# A nanobody against amicyanin, swap by swap

The target is amicyanin from the Sinorhizobium/Ensifer group, a member of a family of small copper proteins that transfer electrons.

Target sequence: MFITRAAIVLLSMGAAAAAAPSQAETIQVAIDRLVYLPAEIEAKVGDEVEWINRDALVHTATVEGGADVLLPANKTGRLVLQEAGSFDYICRYHPNMKGRITVRP

Starting nanobody (VHH) sequence: EVQLVESGGGLVQPGGSLRLSCAASGFTFSDYYMSWVRQAPGKGLEWVADIDNEDGEAYYVDSVKGRFTISRDNAKKSLYLQMNSLRAEDTAVYYCARGNTDGLRPRDGGHRGQGTLVTVSS

In silico complex, binder last:
Amino acid sequence: MFITRAAIVLLSMGAAAAAAPSQAETIQVAIDRLVYLPAEIEAKVGDEVEWINRDALVHTATVEGGADVLLPANKTGRLVLQEAGSFDYICRYHPNMKGRITVRP
Amino acid sequence: EVQLVESGGGLVQPGGSLRLSCAASGFTFSDYYMSWVRQAPGKGLEWVADIDNEDGEAYYVDSVKGRFTISRDNAKKSLYLQMNSLRAEDTAVYYCARGNTDGLRPRDGGHRGQGTLVTVSS
Repeated sequence: MFITRAAIVLLSMGAAAAAAPSQAETIQVAIDRLVYLPAEIEAKVGDEVEWINRDALVHTATVEGGADVLLPANKTGRLVLQEAGSFDYICRYHPNMKGRITVRP
Repeated sequence: EVQLVESGGGLVQPGGSLRLSCAASGFTFSDYYMSWVRQAPGKGLEWVADIDNEDGEAYYVDSVKGRFTISRDNAKKSLYLQMNSLRAEDTAVYYCARGNTDGLRPRDGGHRGQGTLVTVSS
């Protein structure tokens, strides 16, 4: 007489496997014959950009009101990307040289 | 606190000379390349010269090459601009500026000083 079912509700708390943190990458941008190569890059917060100046001319990578990386002839400059956003940059000595860095979180 | 204080501006005739100075404090001066930047009336900012902190190599925009000399004294934490053969188009407020390799966005206040006015006029 009388059924009683005990439903044991096991809440499986599936451990979402925490995704491994993305590795920081170094993204290279060459400068050759007054051009950033590639002119547009995509990156994430924590990545590093490395400009490799292959010209015999001084260049910069300059974001207005922001980063300003001096790039002497045949040298390299670096910048760690600490903030997400889209950032246009130029060379201050050659303003027709244009690049863009898009940084995702 | 980063502070940059320019001096040495004034009124000068075309063909004349001025020497600008910049006193720096609140950061390790020898760790940064330094710049002179100017703003003519009603115009945007124009970088004029850079001096590297490693080799002391100097770089100039074409319009001032052969007329202006940037120099630095790390012991005095000072930046200089010798301006010779001045022209009317050199009239501007001149700013001492510290290089920014700290990130894409401005992180520090005081990357440039209050400026010193140079007027080149007959």

The site spans strand residues of the target, including Gly66 to Leu70, Lys75, Leu79, Leu81, Phe87 and Ile101, and loop residues such as Val58, Pro72, Gln82, Glu83, Arg92 and Tyr93. Numbering runs sequentially along each chain rather than following an antibody scheme.

Every structure, and every verdict on whether binding rises, falls or holds, is computed rather than measured. Each design makes one swap in the current lead, the best variant so far, beginning with the starting nanobody.

## The three CDR loops and their partners

Problem: Does Y59N weaken the interaction between the binder and the target?

Solution: Yes, it is predicted to weaken it. Tyr59 in CDR2 lies against the target's Val58, Leu70 and Tyr93, while asparagine reaches only Val58. The small polar side chain probably leaves too much of this hydrophobic patch uncovered.

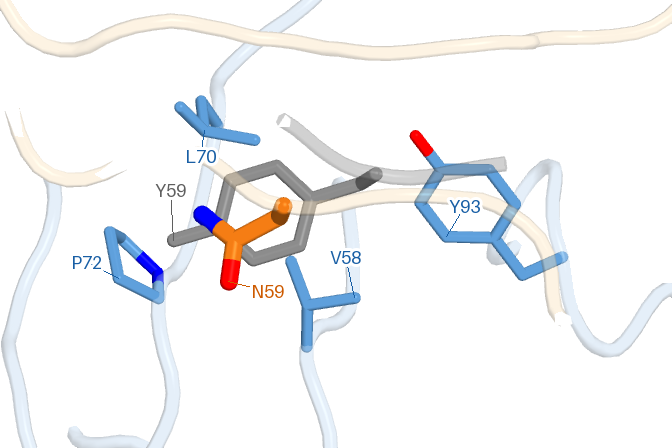
Y59N with the old side chain in gray, the new one in orange, and target Val58, Leu70, Pro72 and Tyr93 in blue. In every panel, a dashed line is a polar contact in that particular model; the text follows the consensus of the predictions, so the two can differ.

Problem: Could you check whether N100M gives the target a stronger partner than the current lead?

Solution: No, a roughly equivalent one is predicted, so the lead stands. Asn100 in CDR3 hydrogen-bonds to the target backbone at Gly66 and Asp68 and rests against Gly66 and Ala67. Methionine only grazes Asp68, but binder Tyr33 gains a hydrogen bond to the backbone of target Leu70, which may compensate.

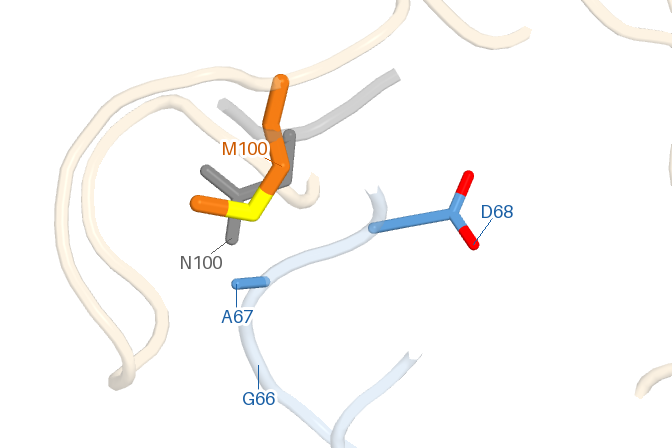
N100M beside target Gly66, Ala67 and Asp68.

Problem: Should R105P go into the affinity-maturation round?

Solution: No; it is predicted to undermine binding severely. Arg105 in CDR3 forms a salt bridge with target Glu83, contacts Phe87 and hydrogen-bonds to the Ala84 backbone. With proline, the binder cannot be placed reliably. Its ring restricts the backbone and may distort the loop.

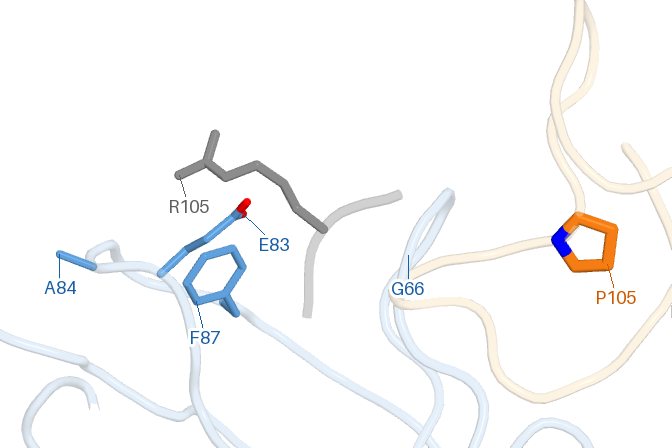
R105P laid onto the earlier design's pose, with target Gly66, Glu83, Ala84 and Phe87.

Problem: May I ask whether Y59I reduces how well the binder holds onto the target?

Solution: Yes, the predicted hold is reduced. The modelled pose is uncertain, so isoleucine's contacts are unknown. Since both asparagine and isoleucine fall short, target Val58, Leu70 and Tyr93 may need the breadth of tyrosine's ring as well as its hydrophobicity.

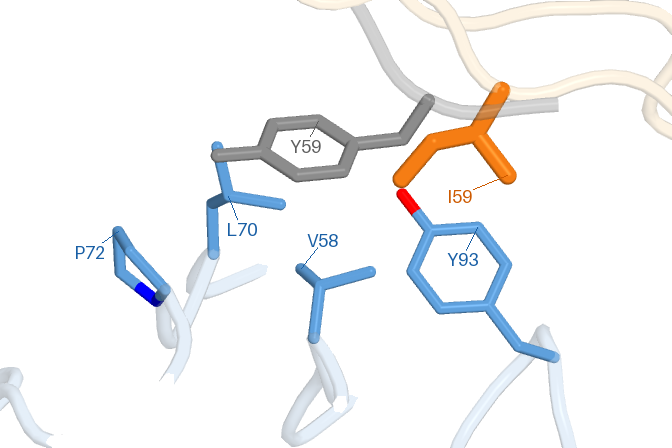
Y59I among target Val58, Leu70, Pro72 and Tyr93.

Problem: In what direction, if any, would R105Y move binding to the target?

Solution: Predicted binding stays about where it is, and the lead is unchanged. The binder adopts a different pose, losing arginine's salt bridge to target Glu83, and tyrosine finds no consistent partner. The contacts do not explain why this costs so little.

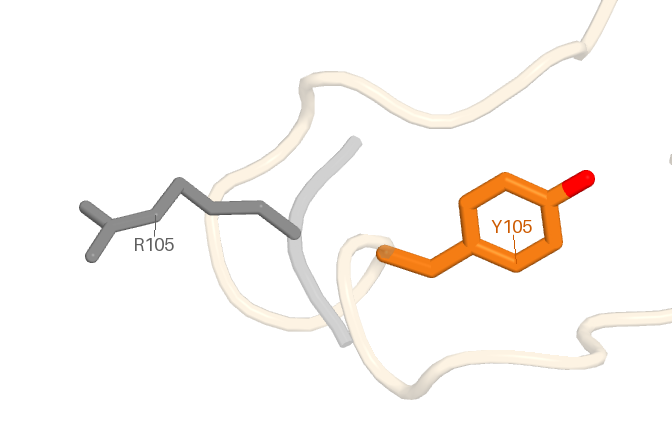
R105Y with the old binder laid onto the new pose and no target residue close enough to draw.

Problem: Does Y33R weaken the interaction with the target?

Solution: Yes, the modelled interaction is weaker. Tyr33 in CDR1 hydrogen-bonds to target Asp68 and lies against it and Leu70. Arginine keeps a bond to the Asp68 backbone and adds a salt bridge, but loses the packing and brings its positive charge near target Arg92. Binder Asp50, Asp55 and Asn100 also lose contacts. Together these costs probably outweigh the new charge pair.

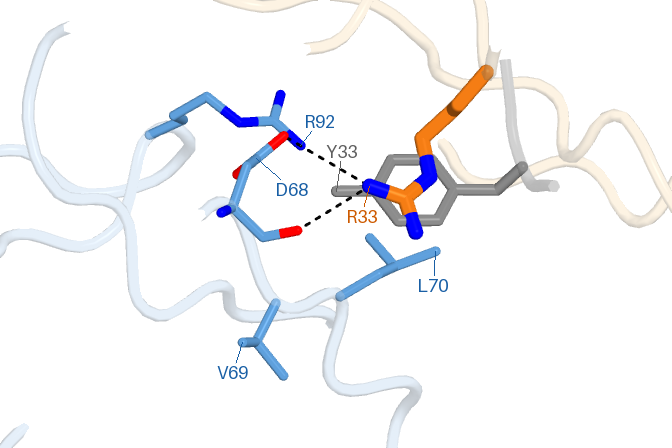
Y33R with target Asp68, Val69, Leu70 and Arg92.

Problem: Could you check whether R105E makes a stronger partner than the current lead?

Solution: No, the prediction is about equal, and the swap is set aside. The pose changes again, and glutamate makes no lasting target contact. That even charge reversal is tolerated suggests the salt bridge to target Glu83 is dispensable when the binder can sit another way.

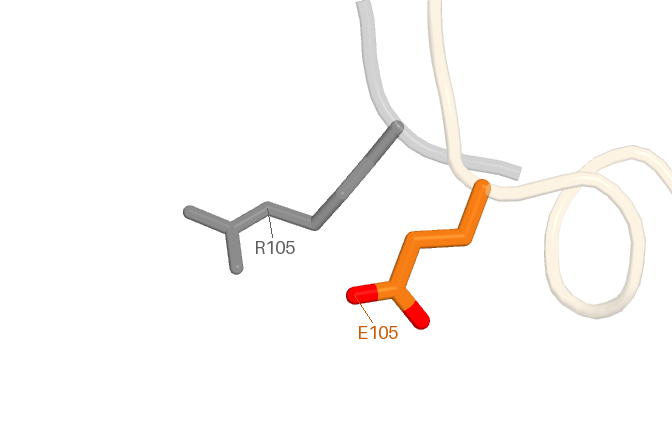
R105E with the old binder laid onto the new pose and no target residue near enough to show.

Problem: Should L104F go forward into affinity maturation?

Solution: No; it is expected to undermine binding. Leu104 in CDR3 nestles among target Leu79, Leu81, Phe87 and Ile101, whereas the phenylalanine design has no dependable pose. Both side chains are hydrophobic, so the likely difficulty is fitting a larger, rigid ring.

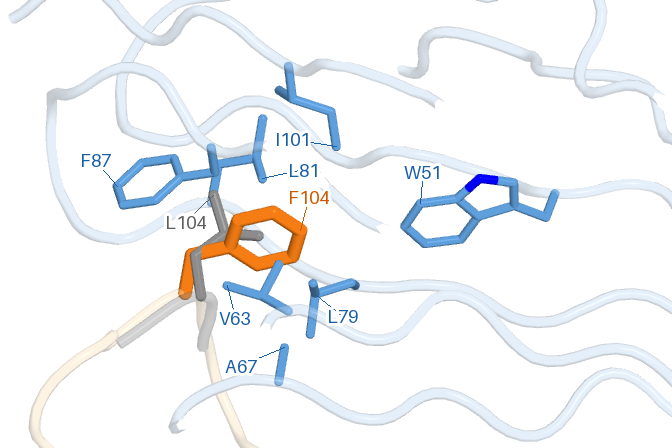
L104F among target Trp51, Val63, Ala67, Leu79, Leu81, Phe87 and Ile101.

## CDR2 and CDR3 along the stretch from Gly65 to Gln82

Problem: If you don't mind my asking, does D52Y reduce the binder's hold on the target?

Solution: No, the predicted hold becomes firmer, and this design is now the current lead. Asp52 in CDR2 only brushes target Leu70 and Pro72, while tyrosine settles against both and against Lys75. The added packing apparently outweighs the loss of the salt bridge between binder Asp55 and target Lys75.

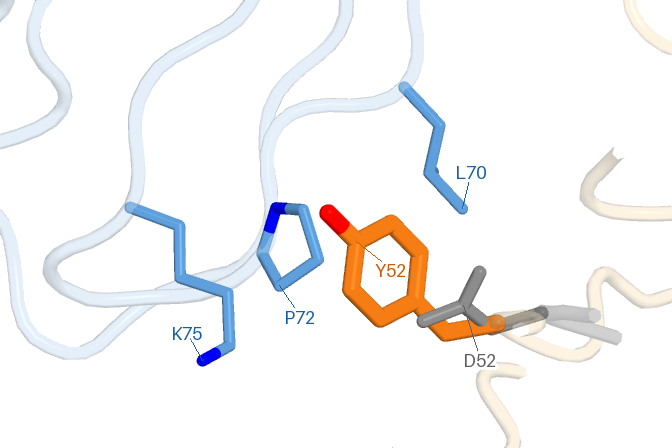
D52Y beside target Leu70, Pro72 and Lys75.

Problem: Which way, if any, would N100P move binding?

Solution: Upward, by prediction, so N100P joins D52Y in the current lead. Proline gives up asparagine's hydrogen bonds to target Gly66 and Asp68 and rests on Val69. Neighboring binder Thr101 now contacts target Ala67 and hydrogen-bonds to the Asp68 backbone. Proline may hold the loop in a shape suited to this pairing, which flexible methionine would not enforce.

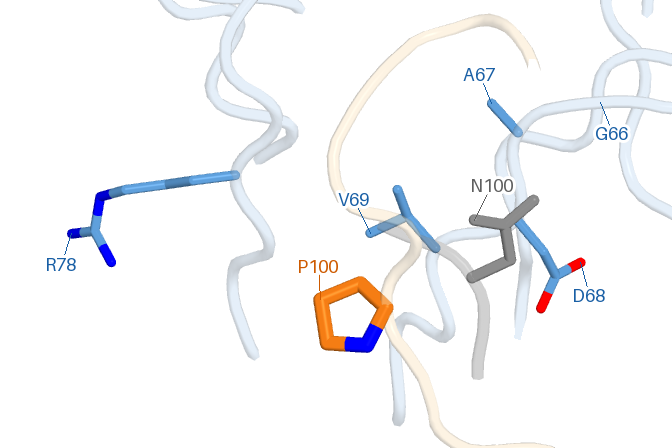
N100P with target Gly66, Ala67, Asp68, Val69 and Arg78.

Problem: Does R107N weaken the interaction between the two proteins?

Solution: Yes, it is predicted to weaken it greatly. In the current lead, Arg107 of CDR3 hydrogen-bonds to target Gln82. Asparagine can form such bonds too, but may be too short here, and no trustworthy pose emerges.

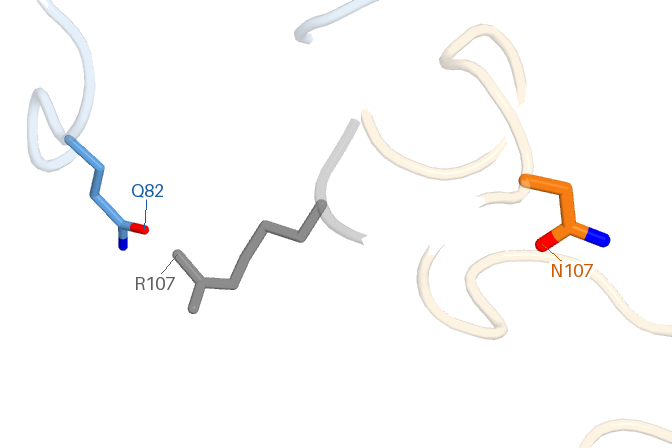
R107N laid onto the earlier design's pose, with target Gln82.

Problem: If you have time, could you check whether R107L gives the target a stronger partner?

Solution: No, a far weaker one is predicted, again with uncertain placement. Leucine's side chain cannot hydrogen-bond to target Gln82. The two swaps suggest that arginine's reach or charge matters, though that bond alone hardly explains such large losses.

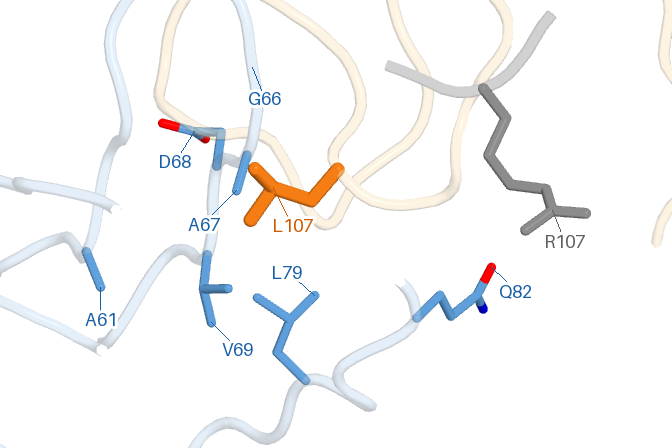
R107L laid onto the earlier design's pose, with target residues including Ala67, Asp68, Leu79 and Gln82.

Problem: Should P106S go into the affinity-maturation round?

Solution: It is optional; predicted binding is essentially unaffected, and the lead keeps proline. Pro106 in CDR3 lies against target Gly65 and Gly66, while serine makes a backbone-to-backbone hydrogen bond with Gly65. Glycines leave the main chain accessible, and either contact seems to serve.

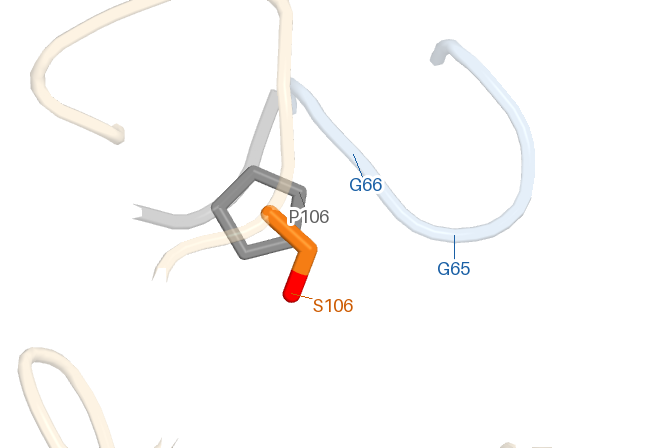
P106S beside target Gly65 and Gly66.

## Around the target's Leu70, Leu79 and Phe87

Problem: May I ask whether Y33H loosens the binder's hold?

Solution: Yes, the computed hold is much reduced. Binder Tyr33 now hydrogen-bonds to the target backbone from Asp68 to Leu70 and to the Asp68 side chain, and lies against Val69 and Leu70. Histidine keeps only the Leu70 packing, and binder Thr101 loses its contacts with target Ala67 and Asp68. New packing by binder Tyr52 and Pro100 apparently cannot replace this network.

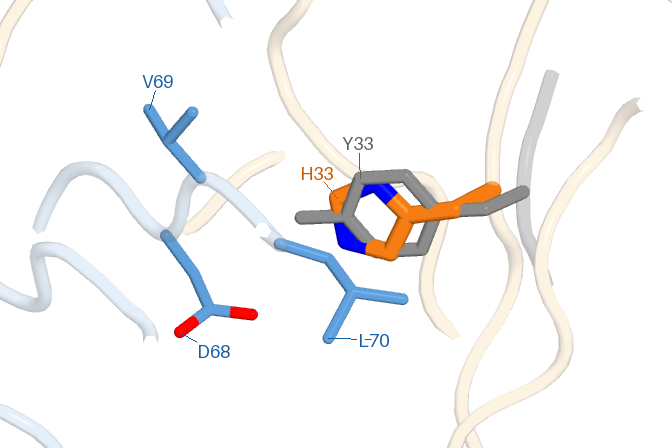
Y33H with target Asp68, Val69 and Leu70.

Problem: In what direction, if any, would G103L shift binding?

Solution: Sharply downward, in the prediction. Gly103 in CDR3 only skims target Ala67, Leu79 and Val80, and the leucine design cannot be positioned with confidence. There may be no room for a side chain, or the loop may need a bend that glycine allows.

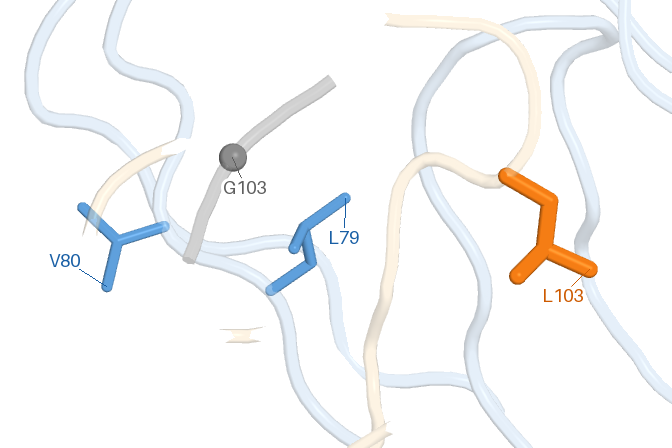
G103L laid onto the earlier design's pose, with target Leu79 and Val80.

Problem: Does R105G weaken the interaction with the target?

Solution: Yes, a large weakening is predicted, with no reliable pose. Glycine removes the side chain that meets target Glu83 and Phe87. Yet tyrosine and glutamate lose those contacts at little cost in the starting design, so glycine, like proline, may act by upsetting the loop's shape.

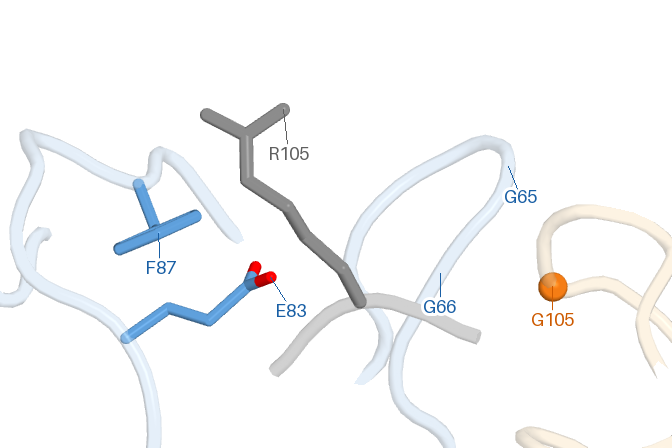
R105G laid onto the earlier design's pose, with target Gly65, Gly66, Glu83 and Phe87.

Problem: Could you check whether Y33W makes a stronger partner than the current lead?

Solution: No, a much weaker one is expected, and its pose is unresolved. Tryptophan is bulkier and lacks tyrosine's hydroxyl. With arginine and histidine also falling short, the target strand from Asp68 to Leu70 seems to favor tyrosine's particular size and hydrogen-bonding geometry.

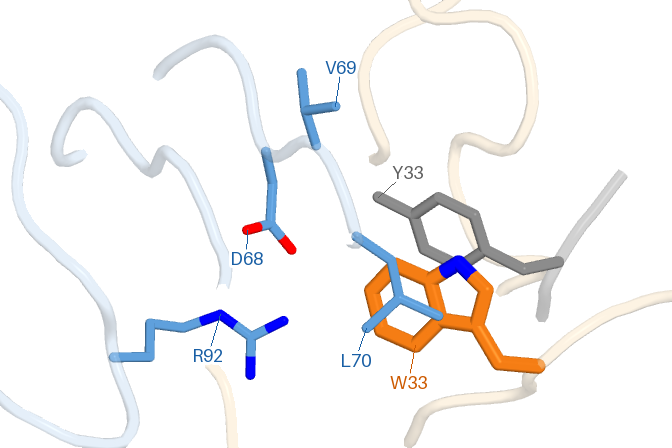
Y33W with target Asp68, Val69, Leu70 and Arg92.

Problem: Should Y52K be taken into affinity maturation?

Solution: No; it is predicted to undermine binding badly. In the current lead, binder Tyr52 rests on target Pro72, and the lysine design has no convincing placement. Lysine offers no flat ring and may be repelled by target Lys75.

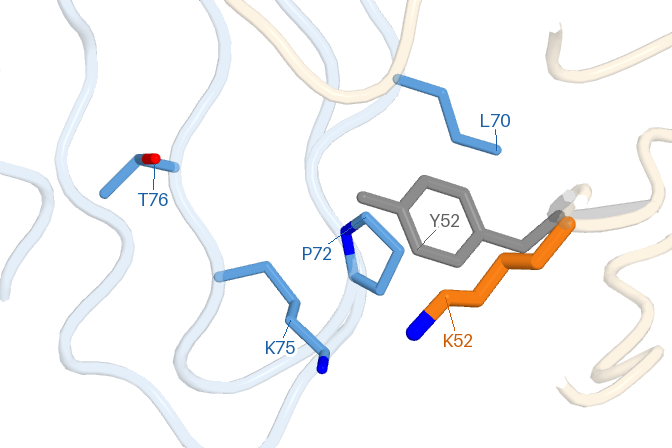
Y52K laid onto the earlier design's pose, with target Leu70, Pro72, Lys75 and Thr76.

## The whole interface

The best design overall carries D52Y/N100P. It is predicted to bind far better than the starting nanobody, and its interface is modelled with confidence.

Final sequence: EVQLVESGGGLVQPGGSLRLSCAASGFTFSDYYMSWVRQAPGKGLEWVADIYNEDGEAYYVDSVKGRFTISRDNAKKSLYLQMNSLRAEDTAVYYCARGPTDGLRPRDGGHRGQGTLVTVSS

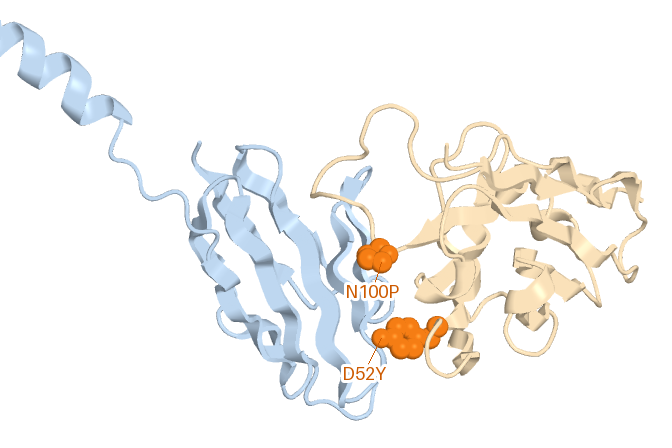
The whole final complex, with the target pale blue, the binder pale orange and the side chains that differ from the start as orange spheres.

The predictions favor a binder that surrounds the target's Leu70 and Pro72 with tyrosines: Tyr33 to hydrogen-bond along the strand, Tyr52 to cover Pro72, and Tyr59 to span the patch that includes Val58 and Tyr93. Binder Trp47 and Asp50 meet target Arg92, and binder Glu54 pairs with target Lys75, though no swap tests these.

In CDR3, they favor proline at 100, with Thr101 pairing against the target backbone, glycine at 103, a leucine-sized hydrophobe at 104 and a long, charged arginine at 107. Position 106 accepts proline or serine, and in the starting design position 105 tolerates tyrosine or glutamate with a change of pose.

The predictions argue against replacing the three tyrosines, adding bulk at 103 or 104, shortening Arg107 to a neutral residue, or putting glycine or proline at 105.